Side-chain replacements in a nanobody against a GntR family regulator

The target is a GntR family transcriptional regulator from a Bacillota bacterium.

Target sequence: MDIVLSSKSPLPIYKQIEECIKSDILSRKLKGDEPLPSIRQLASSLKISVITIKNAYEELEKDGFIYSCPGKGFYVCFFTEAQLRLYKKAIVKQTIENQMSYLRPMGISEEEIKDVFKNVK

Starting nanobody, numbered sequentially along the chain: QVQLVESGGGLAKPGGSLRLSCVATGTIISGNIMGWYRQAPGKDRELVAEIVSSKYTSYADSVKGRFTISRDDAKNAVYLQMSDLKSEDTAVYYCNIQLQRRKPSGQPGGDYWGQGTRVTVSS

The predicted pose of the binder on its target:
């Protein structure tokens, strides 16, 4: 697991860590029941505060991406392919709906948006 | 030993509202996929809504904009707020948990279901 932090990102550091780990889980680069580094180990490795890593891990646990096992540390949640598709579908839907809520007040029609989607890729 | 107990069903008029509750015992709902399914007379059980967290929800097309799924981890409960009810919403509603296998903690995986709560929407 390699976490790359950017000072150019508008995201807070804990959010960048959260997004890196989430992306690796959704892409299966991190596998179910795989151990994560301890909070202390990751904080030392990235040279950032323990609190920052703790906040990232807590958010990931709240969202169902990782779990803690008392006395053993943190682990990646196990997903079936069907469960993983649920997470991906929900992310796509929320992202699109957020963008639609932004675009509609600008007077951009749904037909114009549909035309753009036909040419994405 | 995992148990899901639904409540909040009953009789409603079209356009009305109901709030279903599901309380889990024998497991912690946090980090597991919870859902509401329904089965109308003579039909197959169908997915209504699913939730893992406030950020990750999914709804059947037939209920979008009318139903809201939510969870309260402190009460170990999941809810279905039903608004603008229609006669087509008449069914037995079932709570479900997709318990994730967690080898390091010894938690077995599996799907668990409640016994259901009846919702009747009558004109």
């Amino acid at each position: 697991m390699d976490i790359v932090l950017s000072s150019k990102s508008p995201l807070p550091i804990y959010k960048q860590i959260e997004e890196c780990i989430k992306s690796d889980i959704l892409s299966r680069k991190l596998k179910g029941d795989e151990p994560l580094p301890s909070i202390r180990q990751l904080a030392s490795s990235l040279k950032i505060s323990v609190i920052t890593i703790k906040n990232a891990y807590e958010e990931l646990e709240k969202d169902g991406f990782i779990y803690s096992c008392p006395g053993k540390g943190f682990y990646v949640c196990f997903f079936t392919e069907a469960q993983l598709r649920l997470y991906k579908k929900a992310i796509v839907k929320q992202t699109i709906e957020n963008q639609m809520s932004y675009l509609r007040p600008m007077g951009i029609s749904e037909e114009e948006i549909k035309d753009v989607f036909k040419n994405v890729k | 030993q995992v148990q899901l107990v639904e409540s909040g069903g009953g009789l409603a008029k079209p356009g009305g509202s109901l709030r279903l509750s599901c309380v889990a015992t024998g497991t912690i709902i946090s980090g597991n996929i919870m859902g509401w399914y329904r089965q109308a007379p003579g039909k197959d059980r169908e997915l209504v809504a699913e939730i893992v967290s406030s950020k990750y929800t999914s709804y059947a097309d037939s209920v979008k904009g009318r139903f809201t799924i939510s969870r309260d981890d402190a009460k170990n409960a999941v809810y279905l707020q039903m608004s603008d009810l229609k006669s087509e919403d008449t069914a037995v509603y079932y709570c479900n948990i997709q318990l994730q296998r967690r080898k390091p903690s010894g938690q077995p995986g599996g799907d668990y279901w409640g016994q259901g709560t009846r919702v009747t929407v009558s004109s």

All structures and changes in binding described here come from computation, not from measurement.

Design 1. The binder replacements K55E, S58T and R102F give much lower predicted affinity than the starting design. No reliable binding arrangement emerges. Originally K55, in CDR2, forms a salt bridge with target D63, S58 grazes target L86 and K89, and R102, in CDR3, rests on target Y67. A glutamate facing D63 could turn attraction into repulsion, but any of the replacements may contribute. The starting design remains the current lead.

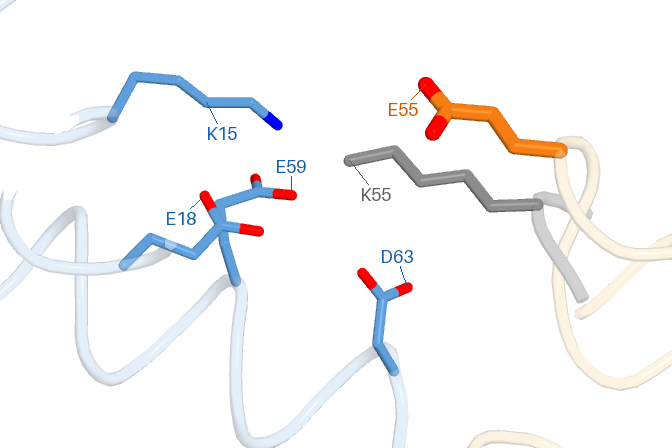
K55E near target K15, E18, E59 and D63, with the old side chain gray, the new one orange and target residues blue. Here and below, any dashes link polar atoms that lie close in one sampled model; some don't hold up in repeat predictions, and the text doesn't count them.

Design 2. With K55G, R101Y and P104Y, predicted affinity is higher. Binder positions 55 and 101 give up their salt bridges to target D63 and D33, respectively, and binder Y56 loses its contacts with target K22, D63 and F65. Like the proline before it, Y104 lies against target D33 and Y75, while its backbone hydrogen bond moves from target K72 to Y67. A broad aromatic ring may suit this patch, though its effect is not isolated. This design becomes the current lead.

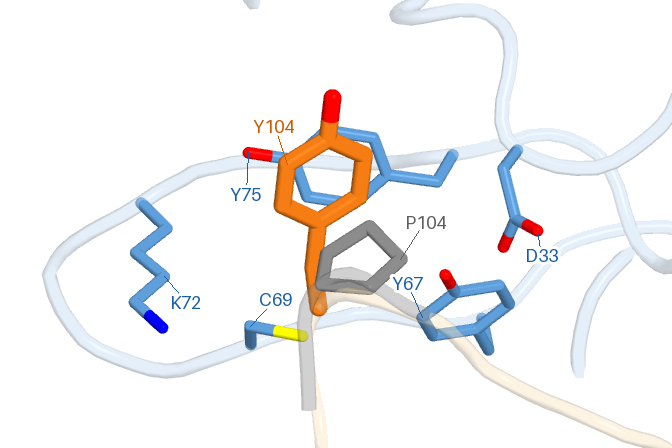
P104Y beside target D33, Y67, C69, K72 and Y75.

Design 3. K103F leaves predicted affinity essentially unchanged. Both lysine and phenylalanine at this CDR3 position touch target D33 and make backbone hydrogen bonds to target D33 and Y67. The main chain seems to matter more here than the positive charge. The replacement is not kept.

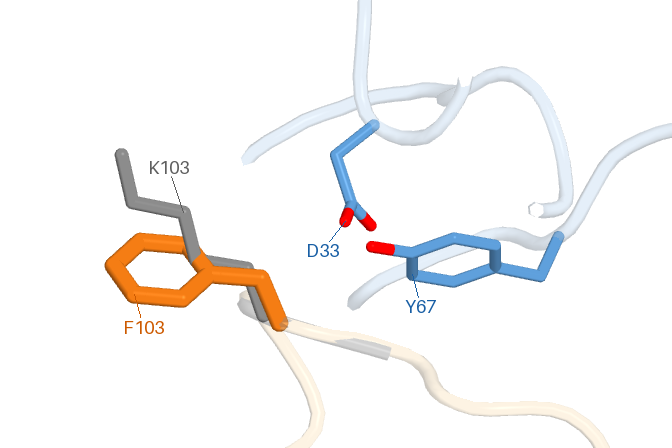
K103F with target D33 and Y67.

Design 4. Predicted affinity is lower after Q98Y, Y101H and Y104L, all in CDR3. Binder position 98 trades a hydrogen bond to target Q83 for contact with target F78, T80 and Q83, and H101 reaches target Y67. L104 touches target Y67 and C69, but lacks the tyrosine's contacts with target D33 and Y75 and its backbone bond to Y67. The new contacts apparently fail to make up for those lost, and the current lead stands.

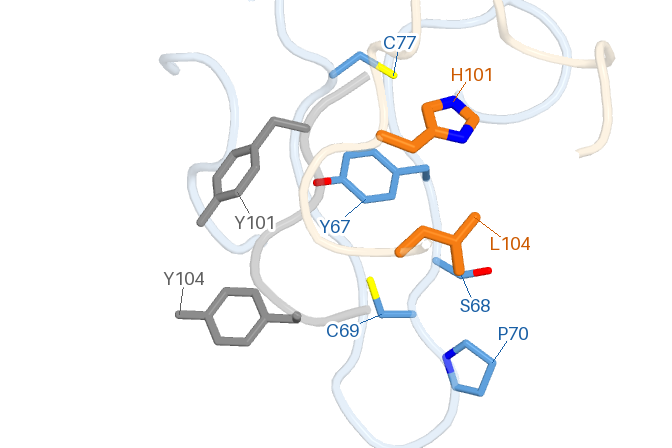
Y104L and Y101H near target Y67, C69 and C77, with the old binder laid onto the new pose.

Design 5. Pairing Y101T with S105Y lowers predicted affinity. Binder residue 101 only skims target D33 and F78 before and after, while Y105 settles against target Y67, which the serine merely brushed. These contacts do not explain the decline. Neither replacement is retained.

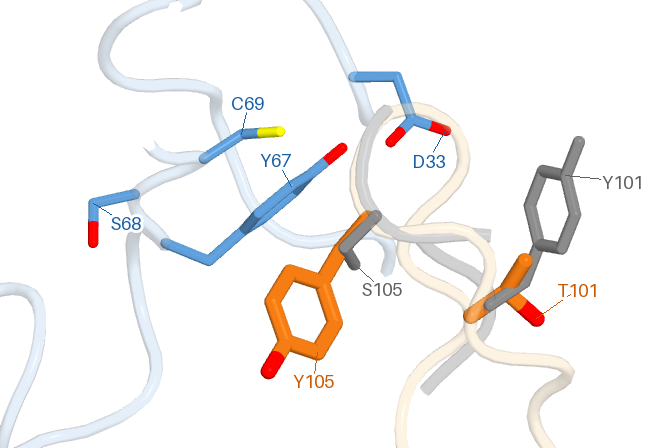
S105Y and Y101T near target D33, Y67, S68 and C69.

Design 6. For Y56K alone, predicted affinity is far lower. In the current lead, this CDR2 tyrosine lies along a target helix, against L86, K89, A90 and K93. With lysine, the binder cannot be placed with confidence. The ring probably covers nonpolar surface that a slender, charged chain covers poorly, and the nearby target lysines may add repulsion. Y56 stays.

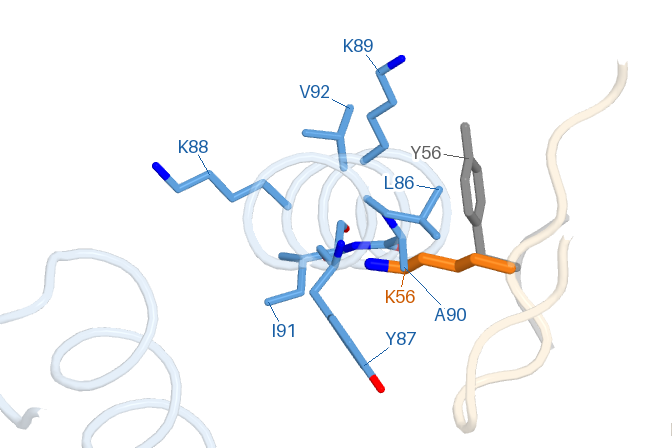
Y56K beside target L86, Y87, K89 and A90, with the variant laid onto the earlier design's pose.

Design 7. S54K, Y56L and K103V together send predicted affinity much lower. The modelled complex is too uncertain to read. In the current lead, binder S54 is at the fringe of target D63, and K103 bonds through its backbone to target D33 and Y67. Removing the Y56 ring is a plausible cause, given design 6, although the other replacements cannot be cleared. All are dropped.

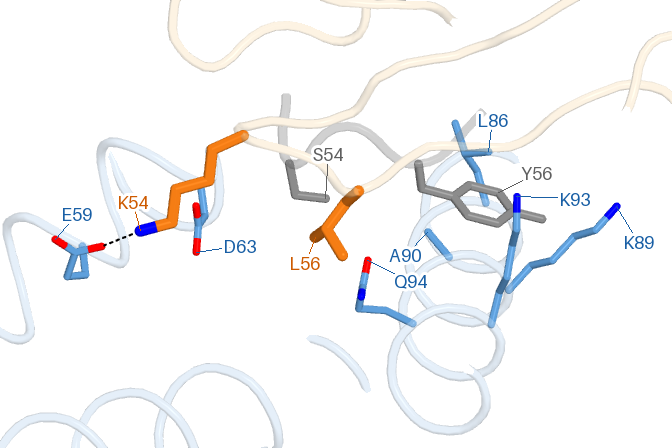
Y56L and S54K near target E59, D63, L86, K89, A90 and K93.

Design 8. G55K, which restores the original lysine, yields higher predicted affinity. Glycine has no lasting contact with the target, whereas K55 forms a salt bridge with target E18, despite the like charge of target K15 nearby. The binder also shifts: its G31 backbone bonds to target Q83, and its I33 exchanges target Y87 for A82. Both the charge pairing and the new placement may help. This suggests that design 2 owed its gain to CDR3 rather than to the glycine. Design 8 is now the current lead.

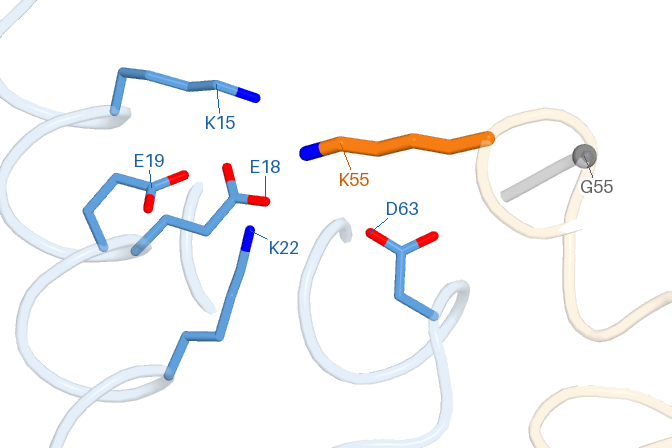
G55K among target K15, E18, E19, K22 and D63.

Design 9. Combining G31S, K103R and Y104R makes predicted affinity much lower. In CDR1, the backbone bond from binder G31 to target Q83 gives way to a bond from S31 to the backbone of target E61. R103 behaves like the lysine. R104 keeps target Y67 and Y75 but loses D33 and K72, and binder Y56 leaves target L86. With changes spread across the loops, no single cause stands out. The current lead is unchanged.

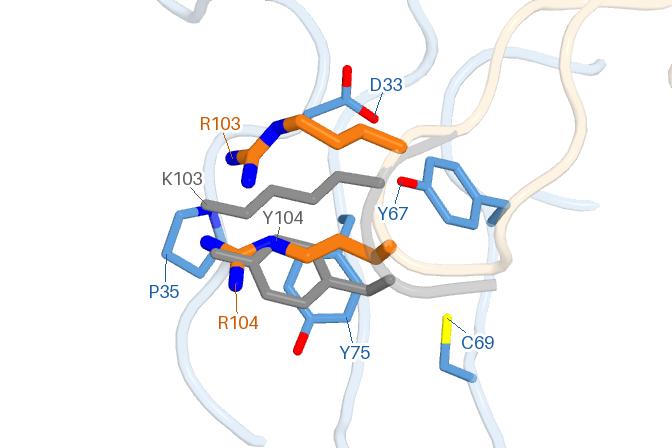
Y104R and K103R near target D33, P35, Y67, C69 and Y75.

Design 10. Predicted affinity is higher with the CDR1 replacements S30L and I33Y. Binder S30 hardly reaches target K62, but L30 leans on target E61. Binder Y33 meets the same target residues as the isoleucine, A82, Q83 and L86, and its larger ring may cover that helix face more fully. Binder Q98 also gains a hydrogen bond to target T80. Both replacements pass into the current lead.

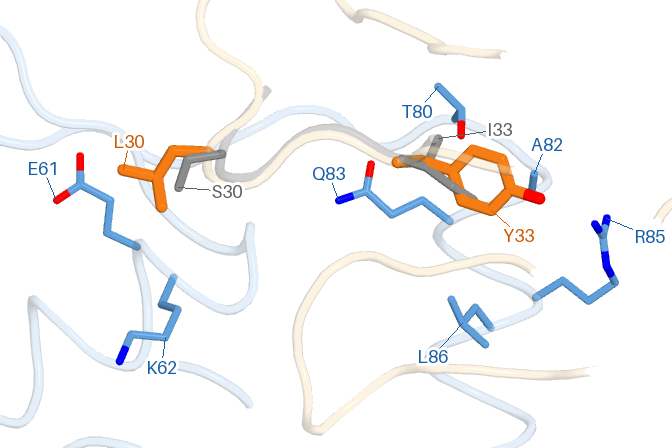
I33Y and S30L near target E61, K62, A82, Q83 and L86.

Design 11. Y101N makes no appreciable difference to predicted affinity. Binder Y101 only grazes target F78, and asparagine is similarly remote from target D33 and F78. The ring therefore seems to contribute little, which points toward P104Y as the useful part of design 2. The current lead keeps Y101.

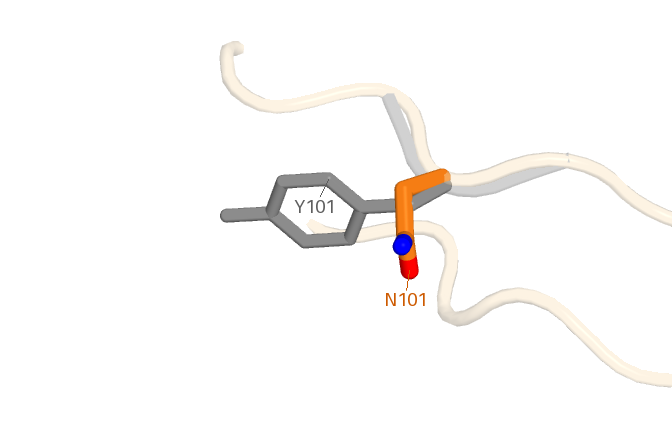
Y101N, with no target residue close enough to be drawn.

Design 12. Under E50V and Y56V, both in CDR2, predicted affinity is far lower. Binder position 50 touches target L86 either way. In the current lead, Y56 hydrogen-bonds to target K22 and nestles among target D63, F65, L86, Y87 and A90; valine retains only Y87 and A90. Binder K55 also loses its salt bridge to target E18. A short side chain at 56 probably cannot span this site, though E50V may share the blame. Both are discarded.

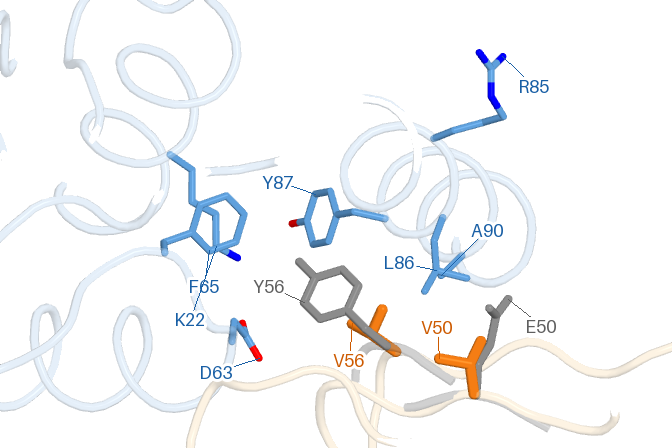
Y56V and E50V near target K22, D63, F65, L86, Y87 and A90.

Design 13. The set G31M, S58P and R102K has much lower predicted affinity. Binder position 31 loses its backbone bond to target Q83. P58, lacking a hydroxyl, gives up the serine's hydrogen bond to target K89 and touches target K93 instead, while K102 keeps the arginine's contact with target Y67. The binder moves, pulling its L30 off target E61 and its Y33 off target A82 and Q83. Disruption of CDR1 and CDR2 seems the likelier cause, and the current lead holds.

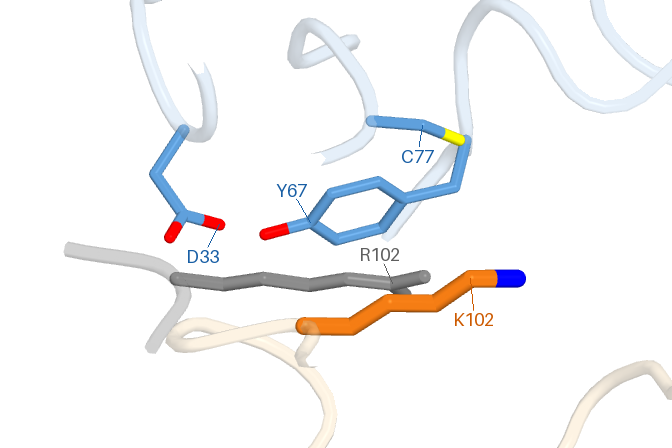
R102K near target D33, Y67 and C77.

Design 14. L30Y, K55I and Y104F leave predicted affinity far lower. No dependable pose is found, so only the former contacts offer clues. In the current lead, binder L30 touches target E61, Y104 lies against target D33, Y67 and Y75, and K55 forms salt bridges with target E18, E59 and D63. Isoleucine cannot pair with that acidic cluster, making it a reasonable but unproven suspect. None is carried forward.

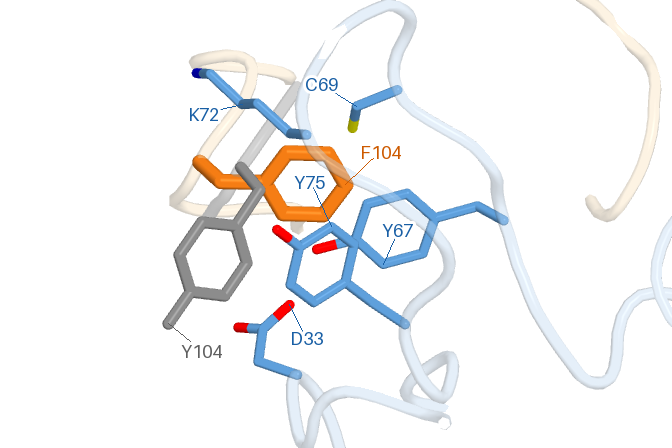
Y104F near target D33, Y67, C69, K72 and Y75, with the variant laid onto the earlier design's pose.

Design 15. Predicted affinity stays about level with L30V and Y104H. The shorter binder V30 only brushes target E61 and K62. H104 preserves the tyrosine's contacts with target D33, Y67 and Y75 and its backbone bonds to target Y67 and K72, and adds a bond to the D33 backbone. A smaller polar ring appears to serve as well. The current lead remains.

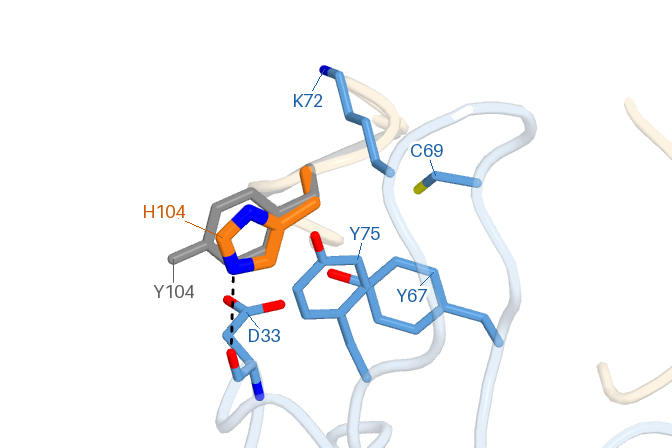
Y104H beside target D33, Y67, C69, K72 and Y75.

Design 16. I51M, T57S and Y104R produce roughly the same predicted affinity as the current lead. Binder positions 51 and 57 remain marginal to target L86. R104 loses the backbone bond to target K72, but keeps the one to Y67, lies against target Y67 and Y75, and bonds to the target D33 backbone. Arginine's flat end may stand in for a ring, so Y104R alone is unlikely to explain design 9. These replacements are not adopted.

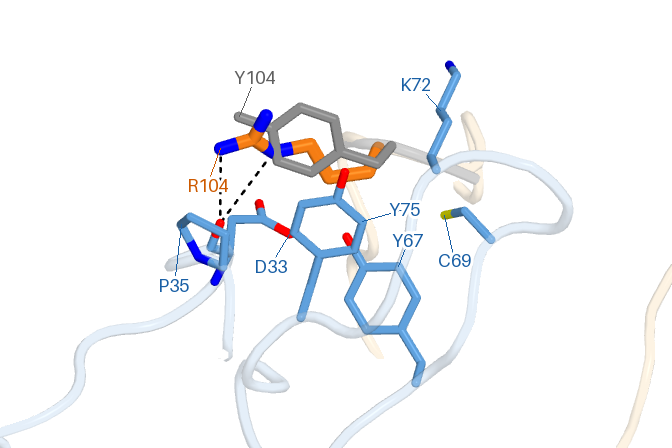
Y104R beside target D33, P35, Y67, C69, K72 and Y75.

Design 17. S58R by itself results in much lower predicted affinity. Binder S58 hydrogen-bonds to target K89, and with arginine the binder has no convincing placement. A long, positive side chain may crowd the helix and repel K89 and nearby target R85. Charge cannot account for the threonine and proline designs, but those carry other replacements too. Serine stays.

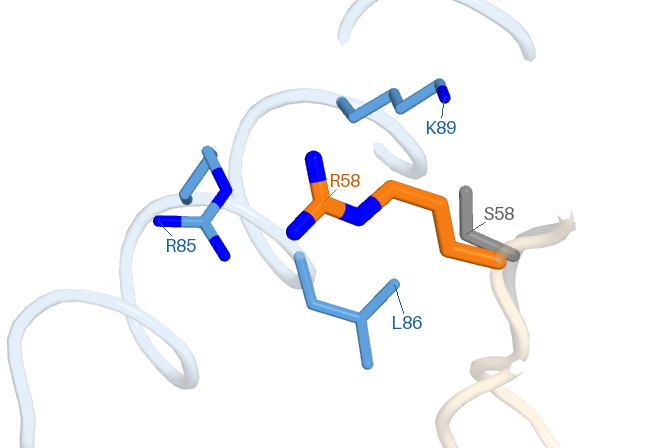
S58R near target R85, L86 and K89, with the variant laid onto the earlier design's pose.

Design 18. With L30R and I51N, predicted affinity is comparable to that of the current lead. Binder residue 30 moves from target E61 to K62, and position 51 still only skirts target L86. This tolerance at position 30, also seen with valine, hints that I33Y supplied most of the gain in design 10. Neither replacement is kept.

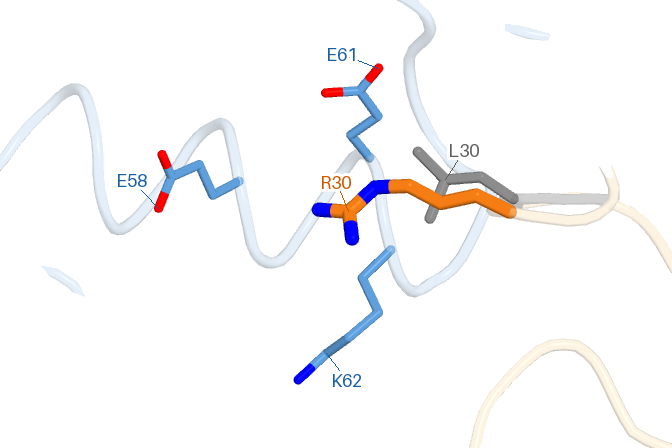
L30R near target E58, E61 and K62.

Design 10 is the best overall, with a confidently modelled interface and much higher predicted affinity than the start. It carries S30L, I33Y, R101Y and P104Y, with the original K55 restored.

Final sequence: QVQLVESGGGLAKPGGSLRLSCVATGTIILGNYMGWYRQAPGKDRELVAEIVSSKYTSYADSVKGRFTISRDDAKNAVYLQMSDLKSEDTAVYYCNIQLQYRKYSGQPGGDYWGQGTRVTVSS

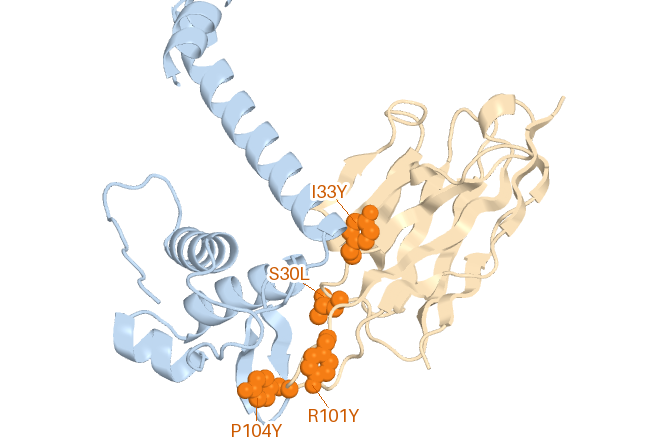
The whole final complex, with the target pale blue, the binder pale orange and side chains that differ from the start as orange spheres.

Against this target, the predictions favor a CDR2 built around K55, Y56 and S58. Binder position 55 does best with a positive side chain facing target E18, E59 and D63. Position 56 favors tyrosine, whose ring covers target F65, L86, Y87 and A90 while it hydrogen-bonds to K22. Position 58 favors a small serine beside target K89. In CDR1, the predictions favor G31, with its backbone bond to target Q83, and probably a large ring at binder position 33 against target A82, Q83 and L86.

In CDR3, they favor preserving the backbone bonds from binder positions 103 and 104 to target D33, Y67 and K72. A flat, polar side chain suits 104, with tyrosine, histidine and arginine all appearing in designs of similar predicted affinity. Binder positions 30, 51, 57, 101 and 103 accept some variation without a predicted gain.

The clearest things to avoid are lysine at binder position 56 and arginine at 58, each sharply lowering predicted affinity on its own. Aliphatic residues at 56, glutamate or isoleucine at 55, other replacements at 58, anything larger than glycine at 31 and purely nonpolar side chains at 104 also look unfavorable, though that evidence comes only from combined replacements.